# Shaping a minibinder for a DUF3224 protein

The target is a DUF3224 domain-containing protein from Alteromonadales. The site lies mostly on its beta strands, where aromatic and other nonpolar side chains are bordered by polar residues and glycine-containing loops.

Target sequence: MTLEGMFSITDWQETTEKTFEQGSKLNTAKVSQHYSGELTGTSEVFYHMHYSAAGDATFSGFEYINGVIDNQACRLVISHTGTFQQGVASSHFTIIECDTIKALEGQTGYFTSAEGGKADYVIGE

The starting design is a helical minibinder of 66 residues: QLNFPPNASPMKMYFLMSDSMRILVLALKKKAAGDESANATIAKFSDDEIREGQRLADLVLRAERQ

The predicted pose of the binder on its target:
């Protein structure tokens, strides 16, 4: 079972937690998103981020999605591991909880940023 | 025209750019760091695009240093 679509950013709050003399830093972010496609709904994701001195980054975090799949309401918790390189954000993720569709638990997916504050996602294979 | 507050996230800025503007901004940053190979990429854009790209590149560099 594969679910595809897009999400868009609706809010982005990011904080620098620590800076290093060489120019790298550790940040946290709380990002709000709107999902469309085969998963519809809203989410919040909490990222921990390391920016290199060059401005590229790695991040990890957890996302909570309040959504609908095939007219069935679902609440998902997703674990992300991602990179931000050359202006492109991407993540490989795992669904760690789903309250209604248990077959989704353990499924993996990915997203890649697109233009205009949107990203393409794929869940499952 | 994209506008960002002084403390905006570099990741947010790039996420909101168009693909063409992102390519230009990255090339302008490379040129500012002394990489002259970026000139070939920059030459593909109009003067108006380069002006906007430079404004955004300056904002990104400032945000990266904060």
């Amino acid at each position: 079972m594969t679910l595809e679509g897009m999400f868009s950013i609706t809010d982005w709050q990011e904080t620098t937690e620590k800076t290093f003399e060489q120019g790298s830093k550790l940040n946290t972010a709380k990002v709000s998103q709107h999902y469309s496609g085969e998963l519809t709904g809203t989410s919040e994701v909490f990222y921990h981020m390391h920016y290199s001195a060059a401005g590229d980054a790695t991040f990890s975090g957890f996302e909570y999605i309040n959504g609908v799949i095939d007219n069935q309401a679902c609440r998902l918790v997703i674990s992300h591991t991602g990179t931000f390189q050359q202006g492109v954000a991407s993540s490989h993720f795992t669904i760690i909880e789903c309250d209604t569709i248990k077959a989704l638990e353990g499924q993996t997916g990915y997203f890649t940023s697109a233009e205009g504050g949107k990203a393409d996602y794929v869940i499952g294979e | 025209q994209l506008n960002f507050p002084p403390n905006a996230s570099p990741m947010k800025m790039y996420f909101l750019m168009s693909d063409s503007m992102r390519i230009l901004v990255l090339a302008l940053k490379k040129k500012a760091a002394g990489d002259e190979s970026a000139n070939a990429t920059i030459a593909k854009f109009s003067d108006d695009e380069i002006r906007e790209g430079q404004r955004l590149a300056d904002l990104v560099l400032r945000a990266e240093r904060q």

The binder's first helix lies against the strands, its second meets the target around Gln86 and Glu115, and its fourth reaches the target's Lys25. Each design makes substitutions in the best binder so far, called the reference. All structures and binding outcomes here are computed predictions, untested by experiment.

## 1. Arg22Asp

It would seem that Arg22Asp leaves predicted affinity far lower. In the reference, Arg22 of helix 2 hydrogen-bonds to the backbone of target Gln86 and rests against Gly87 beside it. With aspartate, the binder cannot be placed reliably. A short, acidic side chain probably cannot replace arginine's reach to this loop.

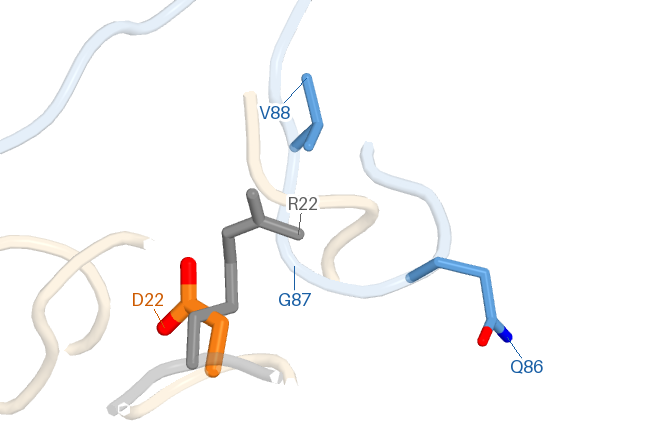
Arg22Asp, laid onto the earlier pose near target Gln86, Gly87 and Val88, with the old side chain gray, the new one orange and target residues blue. These views use one predicted model apiece and draw its polar contacts as dashes; the discussion ignores those that don't recur across predictions.

## 2. Lys12Glu

Per the model, Lys12Glu probably leaves recognition of the target intact. Either residue at this helix 1 position leans on target Trp12, suggesting that the contact needs no positive charge. The starting design remains the reference.

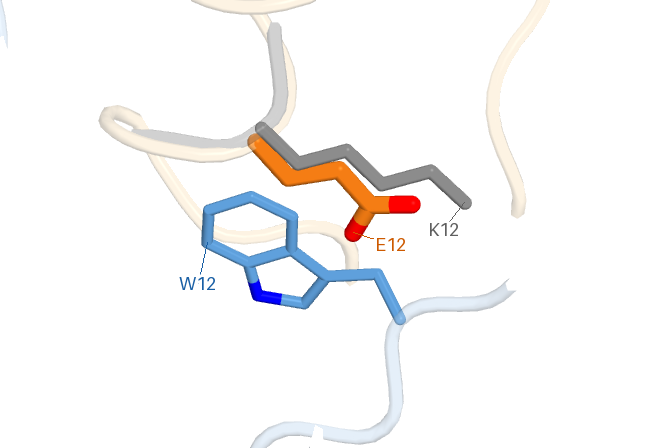
Lys12Glu beside target Trp12.

## 3. Tyr14Ser + Glu64Tyr

As for Tyr14Ser + Glu64Tyr, the binder is predicted to bind far worse. Before the change, Tyr14 in helix 1 covers target Phe84 and Gly87, while Glu64 in helix 4 touches target Gly55. Afterward, no dependable binding arrangement emerges. Losing the ring at position 14 is a plausible cause, but added bulk at 64 could contribute.

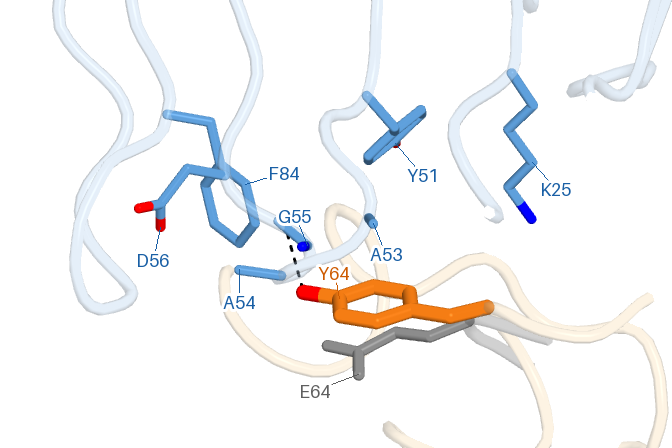
Glu64Tyr among target residues including Lys25, Tyr51 and Gly55.

## 4. Lys12Gln

It would seem that Lys12Gln leaves computed affinity higher. Glutamine lies against target Trp12 just as lysine does, so the contacts do not explain the gain, though a neutral amide may suit this spot better than either charge. This design becomes the reference.

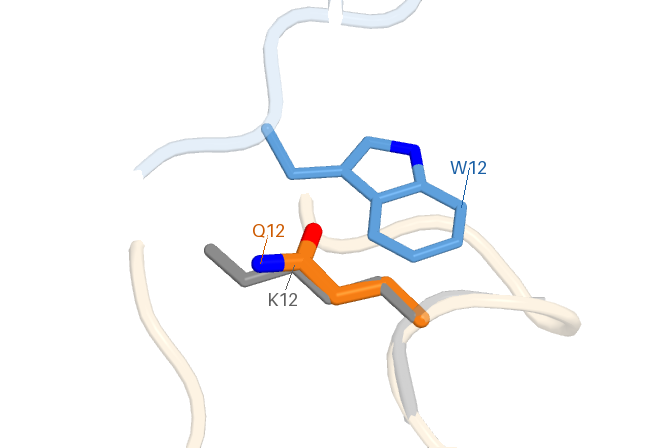
Lys12Gln next to target Trp12.

## 5. Met11Gly + Arg22Ser

Per the model, Met11Gly + Arg22Ser probably impairs recognition severely. Met11 of helix 1 nestles among the target's Trp12, Met49, Tyr51, Phe59 and Phe84, while binder Arg22 meets target residues Gln86 to Val88. The variant has no convincing placement. Glycine would empty a hydrophobic pocket and may loosen the helix, and serine lacks arginine's reach, so either could be responsible.

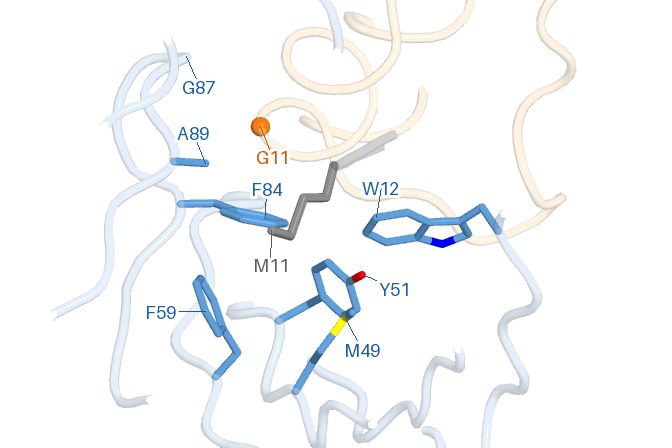
Met11Gly amid target residues including Trp12, Met49, Tyr51, Phe59 and Phe84.

## 6. Ala63Met + Gln66Ala

With Ala63Met + Gln66Ala, the binder ends up binding worse in the prediction. Position 63 in helix 4 keeps its backbone hydrogen bond to target Lys25, and the terminal residue 66, previously only grazing the target, gains one to the same lysine. However, binder Pro10 loses contact with target Tyr51, hinting that changes at this end can disturb packing elsewhere.

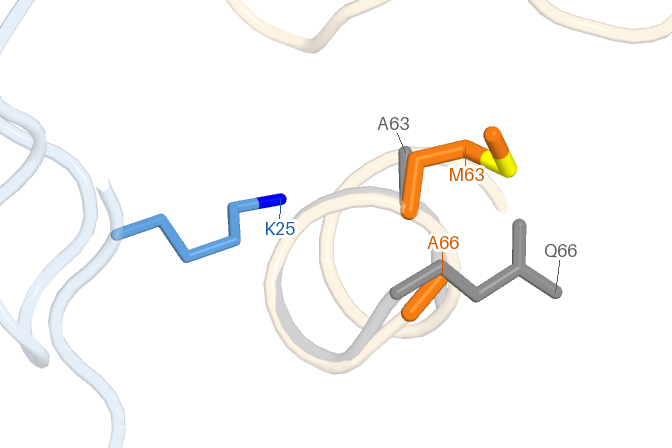
Ala63Met + Gln66Ala near target Lys25.

## 7. Ser9Gly

Ser9Gly would seem to leave predicted affinity higher. Ser9, in the loop before helix 1, hydrogen-bonds to target Glu14, whereas glycine only brushes the target. Binder Arg22 also loses its bond to target Gln86. In exchange, the backbone of binder Met11 bonds to target Tyr51, and binder Phe15 reaches target Phe7. Glycine's small size and flexibility may let the helix settle more snugly. The new reference carries Ser9Gly + Lys12Gln.

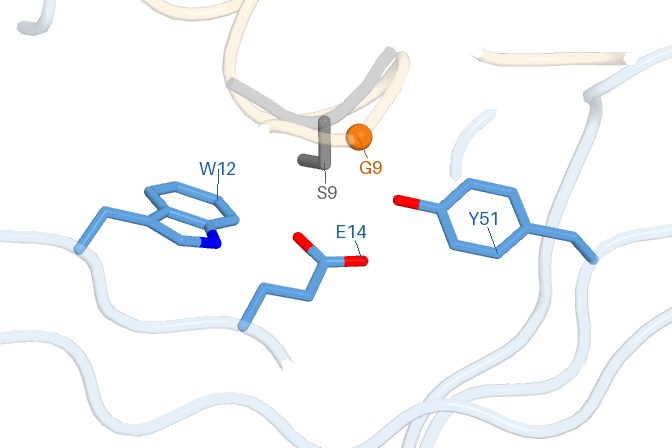
Ser9Gly with target Trp12, Glu14 and Tyr51.

## 8. Tyr14Phe + Leu16His

Per the model, Tyr14Phe + Leu16His probably weakens recognition greatly. The binder adopts a different pose: residue 14 leaves the target's Phe84 and Gly87 for its Trp12. Residue 16, which skims target Gly116 and Gly117 as leucine, now hydrogen-bonds to the backbone of target Gly87. A polar histidine may encourage this rearrangement of helix 1, but the pair does not separate the two effects.

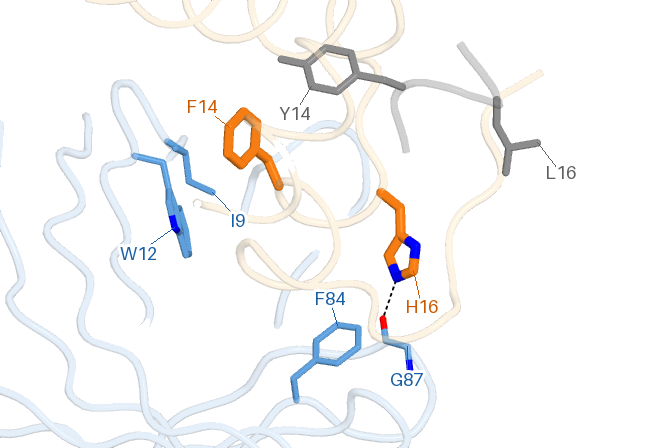
Tyr14Phe + Leu16His, with the old binder laid onto the new pose, near target Ile9, Trp12, Phe84 and Gly87.

## 9. Gln12Arg

As for Gln12Arg, the binder is expected to bind far worse. Glutamine rests on target Trp12, while the arginine variant yields no trustworthy complex. The large guanidinium group may be hard to accommodate, although there are no reliable new contacts to confirm this.

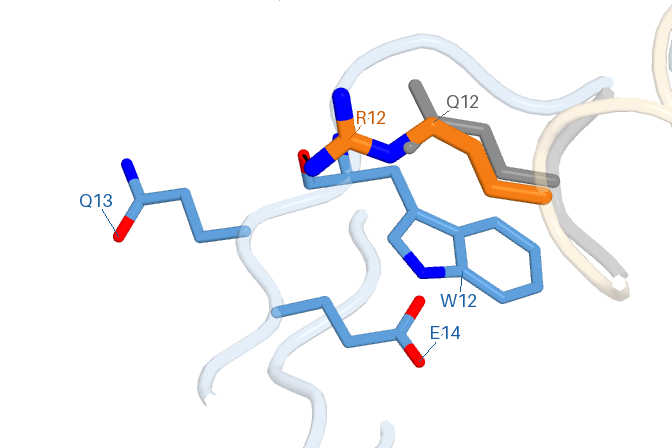
Gln12Arg beside target Trp12, Gln13 and Glu14.

## 10. Phe15Trp + Glu64Leu

It would seem that Phe15Trp + Glu64Leu leaves modelled affinity far higher. Binder Phe15 occupies a pocket lined by target residues including Phe7, Ile9, Trp12, Ala89 and Ser113. Tryptophan keeps these partners, reaches target Phe111, and adds hydrogen bonds to the target backbone at Gly116 and Lys118. Its larger ring system probably fills the pocket more completely.

Leu64 keeps the contact with target Gly55, adds target Tyr51, and bonds through its backbone to target Lys25. Binder Lys29 and Gln66 also gain hydrogen bonds to target Ala54 and Thr16, respectively. Both substitutions enter the reference, though this design alone cannot divide the credit.

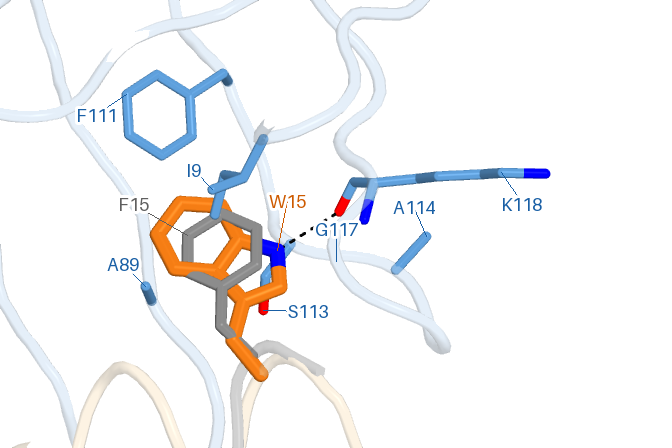
Phe15Trp among target residues including Ile9, Ala89, Phe111 and Lys118.

## 11. Asn7Lys

Per the model, Asn7Lys probably preserves recognition. Asn7, in the binder's opening loop, hydrogen-bonds to the backbone of target Glu14, which lysine hardly reaches. The bond from binder Gln66 to target Thr16 disappears too, so neither seems essential. The reference keeps Asn7.

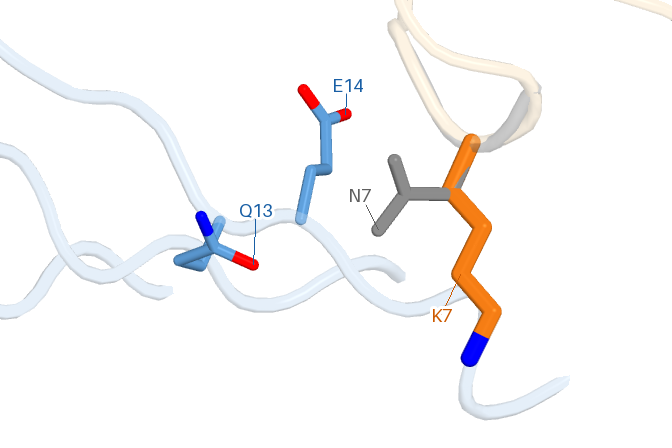
Asn7Lys near target Gln13 and Glu14.

## 12. Leu16Phe

As for Leu16Phe, predicted binding ends up about as good as before. Leucine only skims the target's Gly116 and Gly117, whereas phenylalanine presses against its Ile9 and Gly117. Binder Gln66 again loses its bond to target Thr16. The extra packing brings no net benefit, and Leu16 stays.

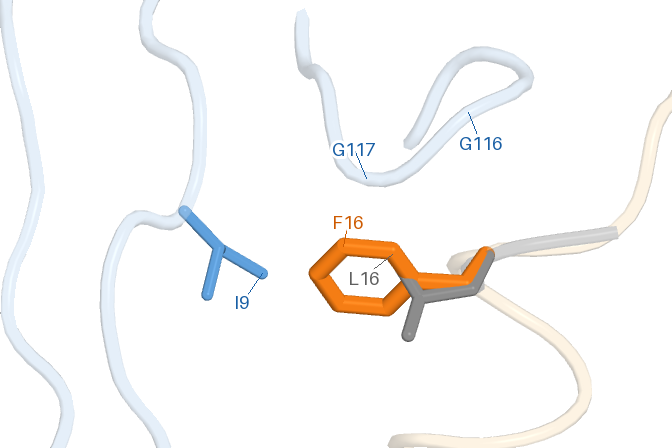
Leu16Phe with target Ile9, Gly116 and Gly117.

## 13. Leu64Glu

It would seem that Leu64Glu leaves predicted affinity about where it was. Glutamate still touches target Gly55, but the other contacts of position 64 vanish, along with the hydrogen bonds of binder Gln66. Because this reversal retains Trp15, it points to tryptophan as the main source of the gain in design 10. The reference keeps Leu64.

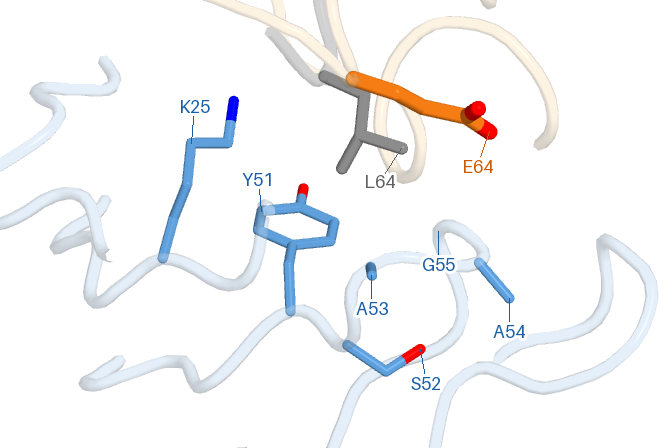
Leu64Glu near target Lys25 and the stretch from Tyr51 to Gly55.

## 14. Met11Tyr

Per the model, Met11Tyr probably impairs recognition. Of methionine's pocket partners, tyrosine keeps only target Phe84. It instead touches the target's Gly87 and hydrogen-bonds to its Asp56 and its backbone from Phe84 to Gly87. The rigid, polar-tipped ring probably fits poorly where flexible methionine sits, and the new bonds apparently do not compensate.

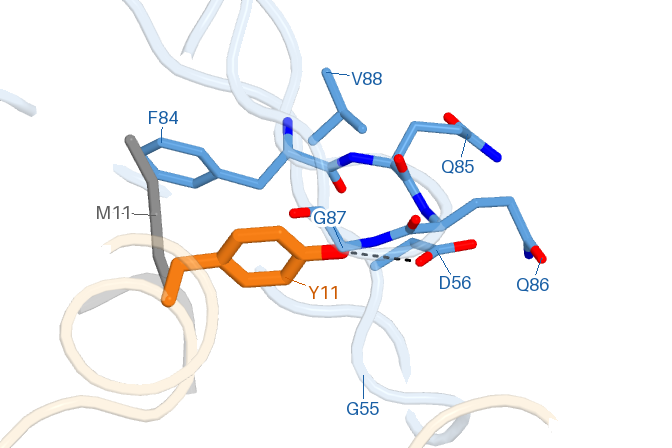
Met11Tyr with target Gly55, Asp56 and Phe84 through Val88.

## 15. Leu64Val + Gln66Asp

With Leu64Val + Gln66Asp, the binder is computed to bind about as well as before. Valine retains the contacts with target Lys25 and Gly55 but loses target Tyr51, and aspartate gives up the tail's backbone bonds to target Thr16 and Lys25. These contacts appear dispensable, and the reference is unchanged.

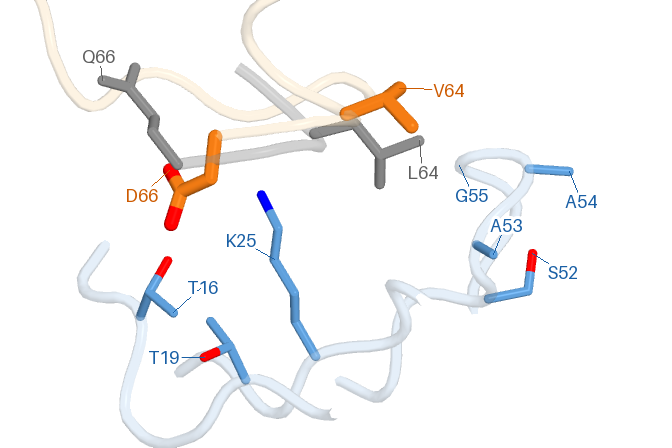
Leu64Val + Gln66Asp near target residues including Thr16, Thr19, Lys25 and Gly55.

## 16. Tyr14Phe

Tyr14Phe would seem to leave expected affinity essentially level. Both rings cover target Phe84 and Gly87, so the hydroxyl appears unnecessary. This casts suspicion on His16, or the combination, in design 8, although the reference has changed since then. Tyr14 is retained.

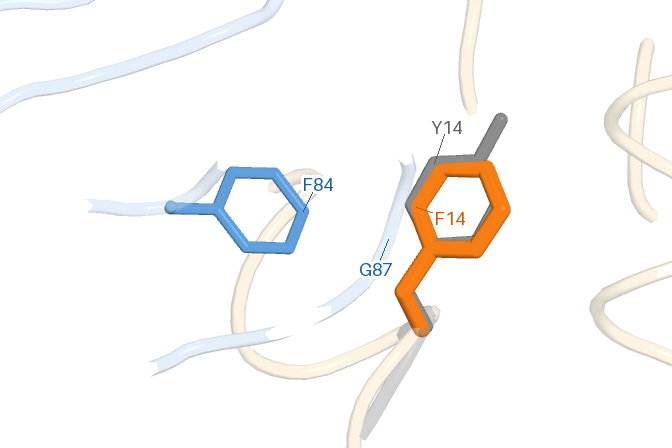
Tyr14Phe against target Phe84 and Gly87.

## 17. Asn7His

Per the model, Asn7His probably leaves recognition intact. Like lysine, histidine loses the hydrogen bond to the backbone of target Glu14 and makes only glancing contact. This loop position again looks tolerant, and the reference stands.

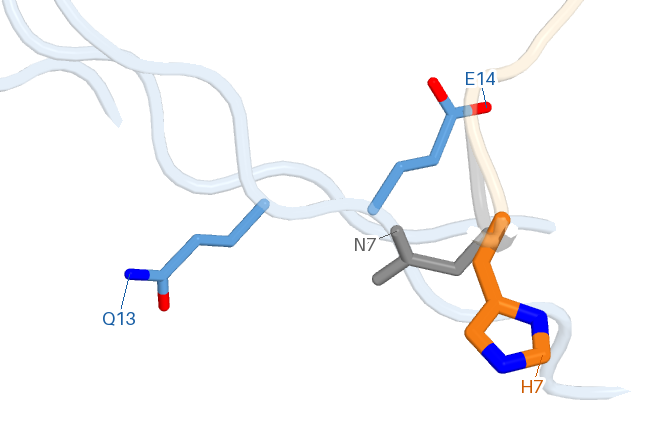
Asn7His beside target Gln13 and Glu14.

## 18. Ser18Thr

As for Ser18Thr, modelled binding ends up much the same. Between helices 1 and 2, either residue scarcely meets target Glu115, so the extra methyl group seems to have little to engage. Ser18 stays.

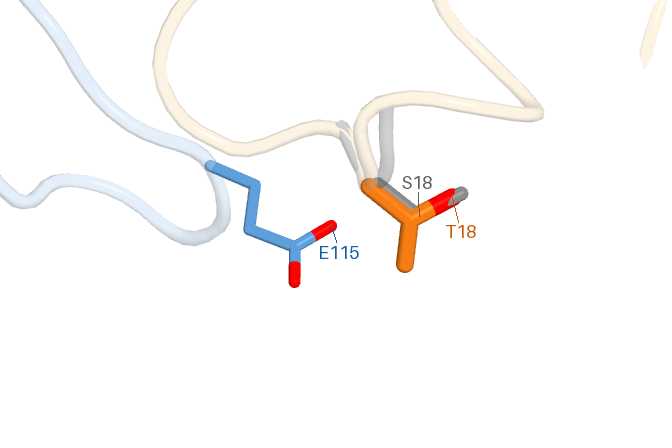
Ser18Thr near target Glu115.

## 19. Trp15Phe + Lys29Arg

It would seem that Trp15Phe + Lys29Arg leaves predicted affinity far lower. Arg29 in helix 2 preserves lysine's bond to the backbone of target Ala54. Phe15, however, loses target Phe111 and the bonds to target Gly116 and Lys118, and the binder's C-terminal end sheds contacts too. Together with design 13, this implicates the loss of tryptophan, though Lys29Arg is not tested alone.

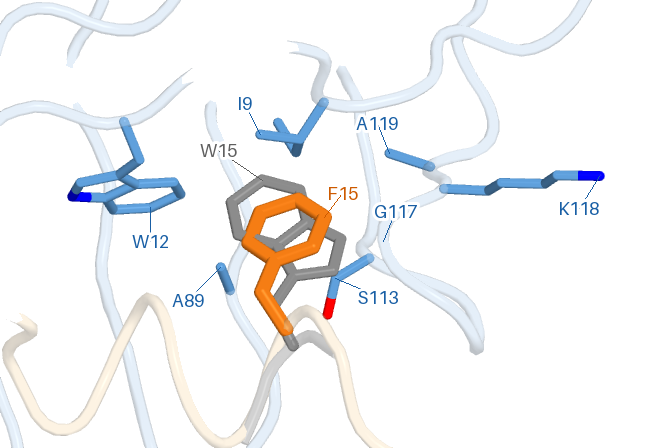
Trp15Phe among target residues including Ile9, Trp12, Ala89 and Gly117.

## What this target wants from a binder

The best binder is design 10, carrying Ser9Gly + Lys12Gln + Phe15Trp + Glu64Leu. It has a confidently modelled interface and is predicted to bind far better than the starting design.

Final sequence: QLNFPPNAGPMQMYWLMSDSMRILVLALKKKAAGDESANATIAKFSDDEIREGQRLADLVLRALRQ

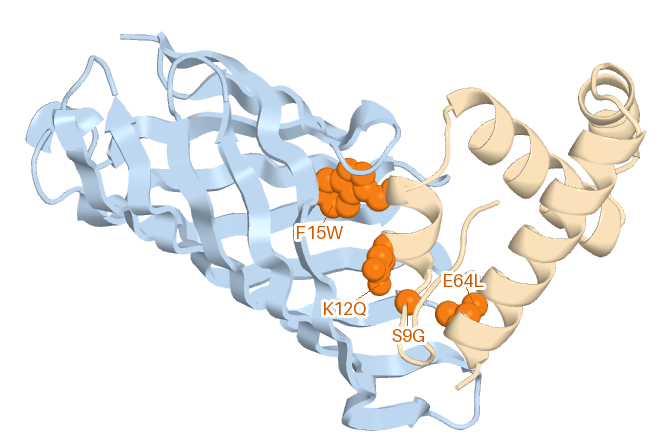
The whole final complex, with the target pale blue, the binder pale orange and side chains that differ from the start as orange spheres.

The predictions favor an interface carried by the binder's first helix: flexible, nonpolar methionine at 11 in the pocket around target Met49 and Phe59, tryptophan at 15 reaching target Phe111, and an aromatic ring at 14 over target Phe84. They also favor glycine at 9 and neutral glutamine at 12, with arginine at 22 against the target's Gly87 loop. Binder positions 7, 16, 18, 64 and 66 accept some substitutions without apparent benefit.

The predictions disfavor tyrosine at 11, arginine at 12 and aspartate at 22. Glycine at 11, serine at 14 or 22, histidine at 16, tyrosine at 64 and Ala63Met + Gln66Ala also merit caution, though the evidence comes only from paired substitutions. Overall, filling the target's hydrophobic pockets appears to matter more than adding hydrogen bonds around their rim.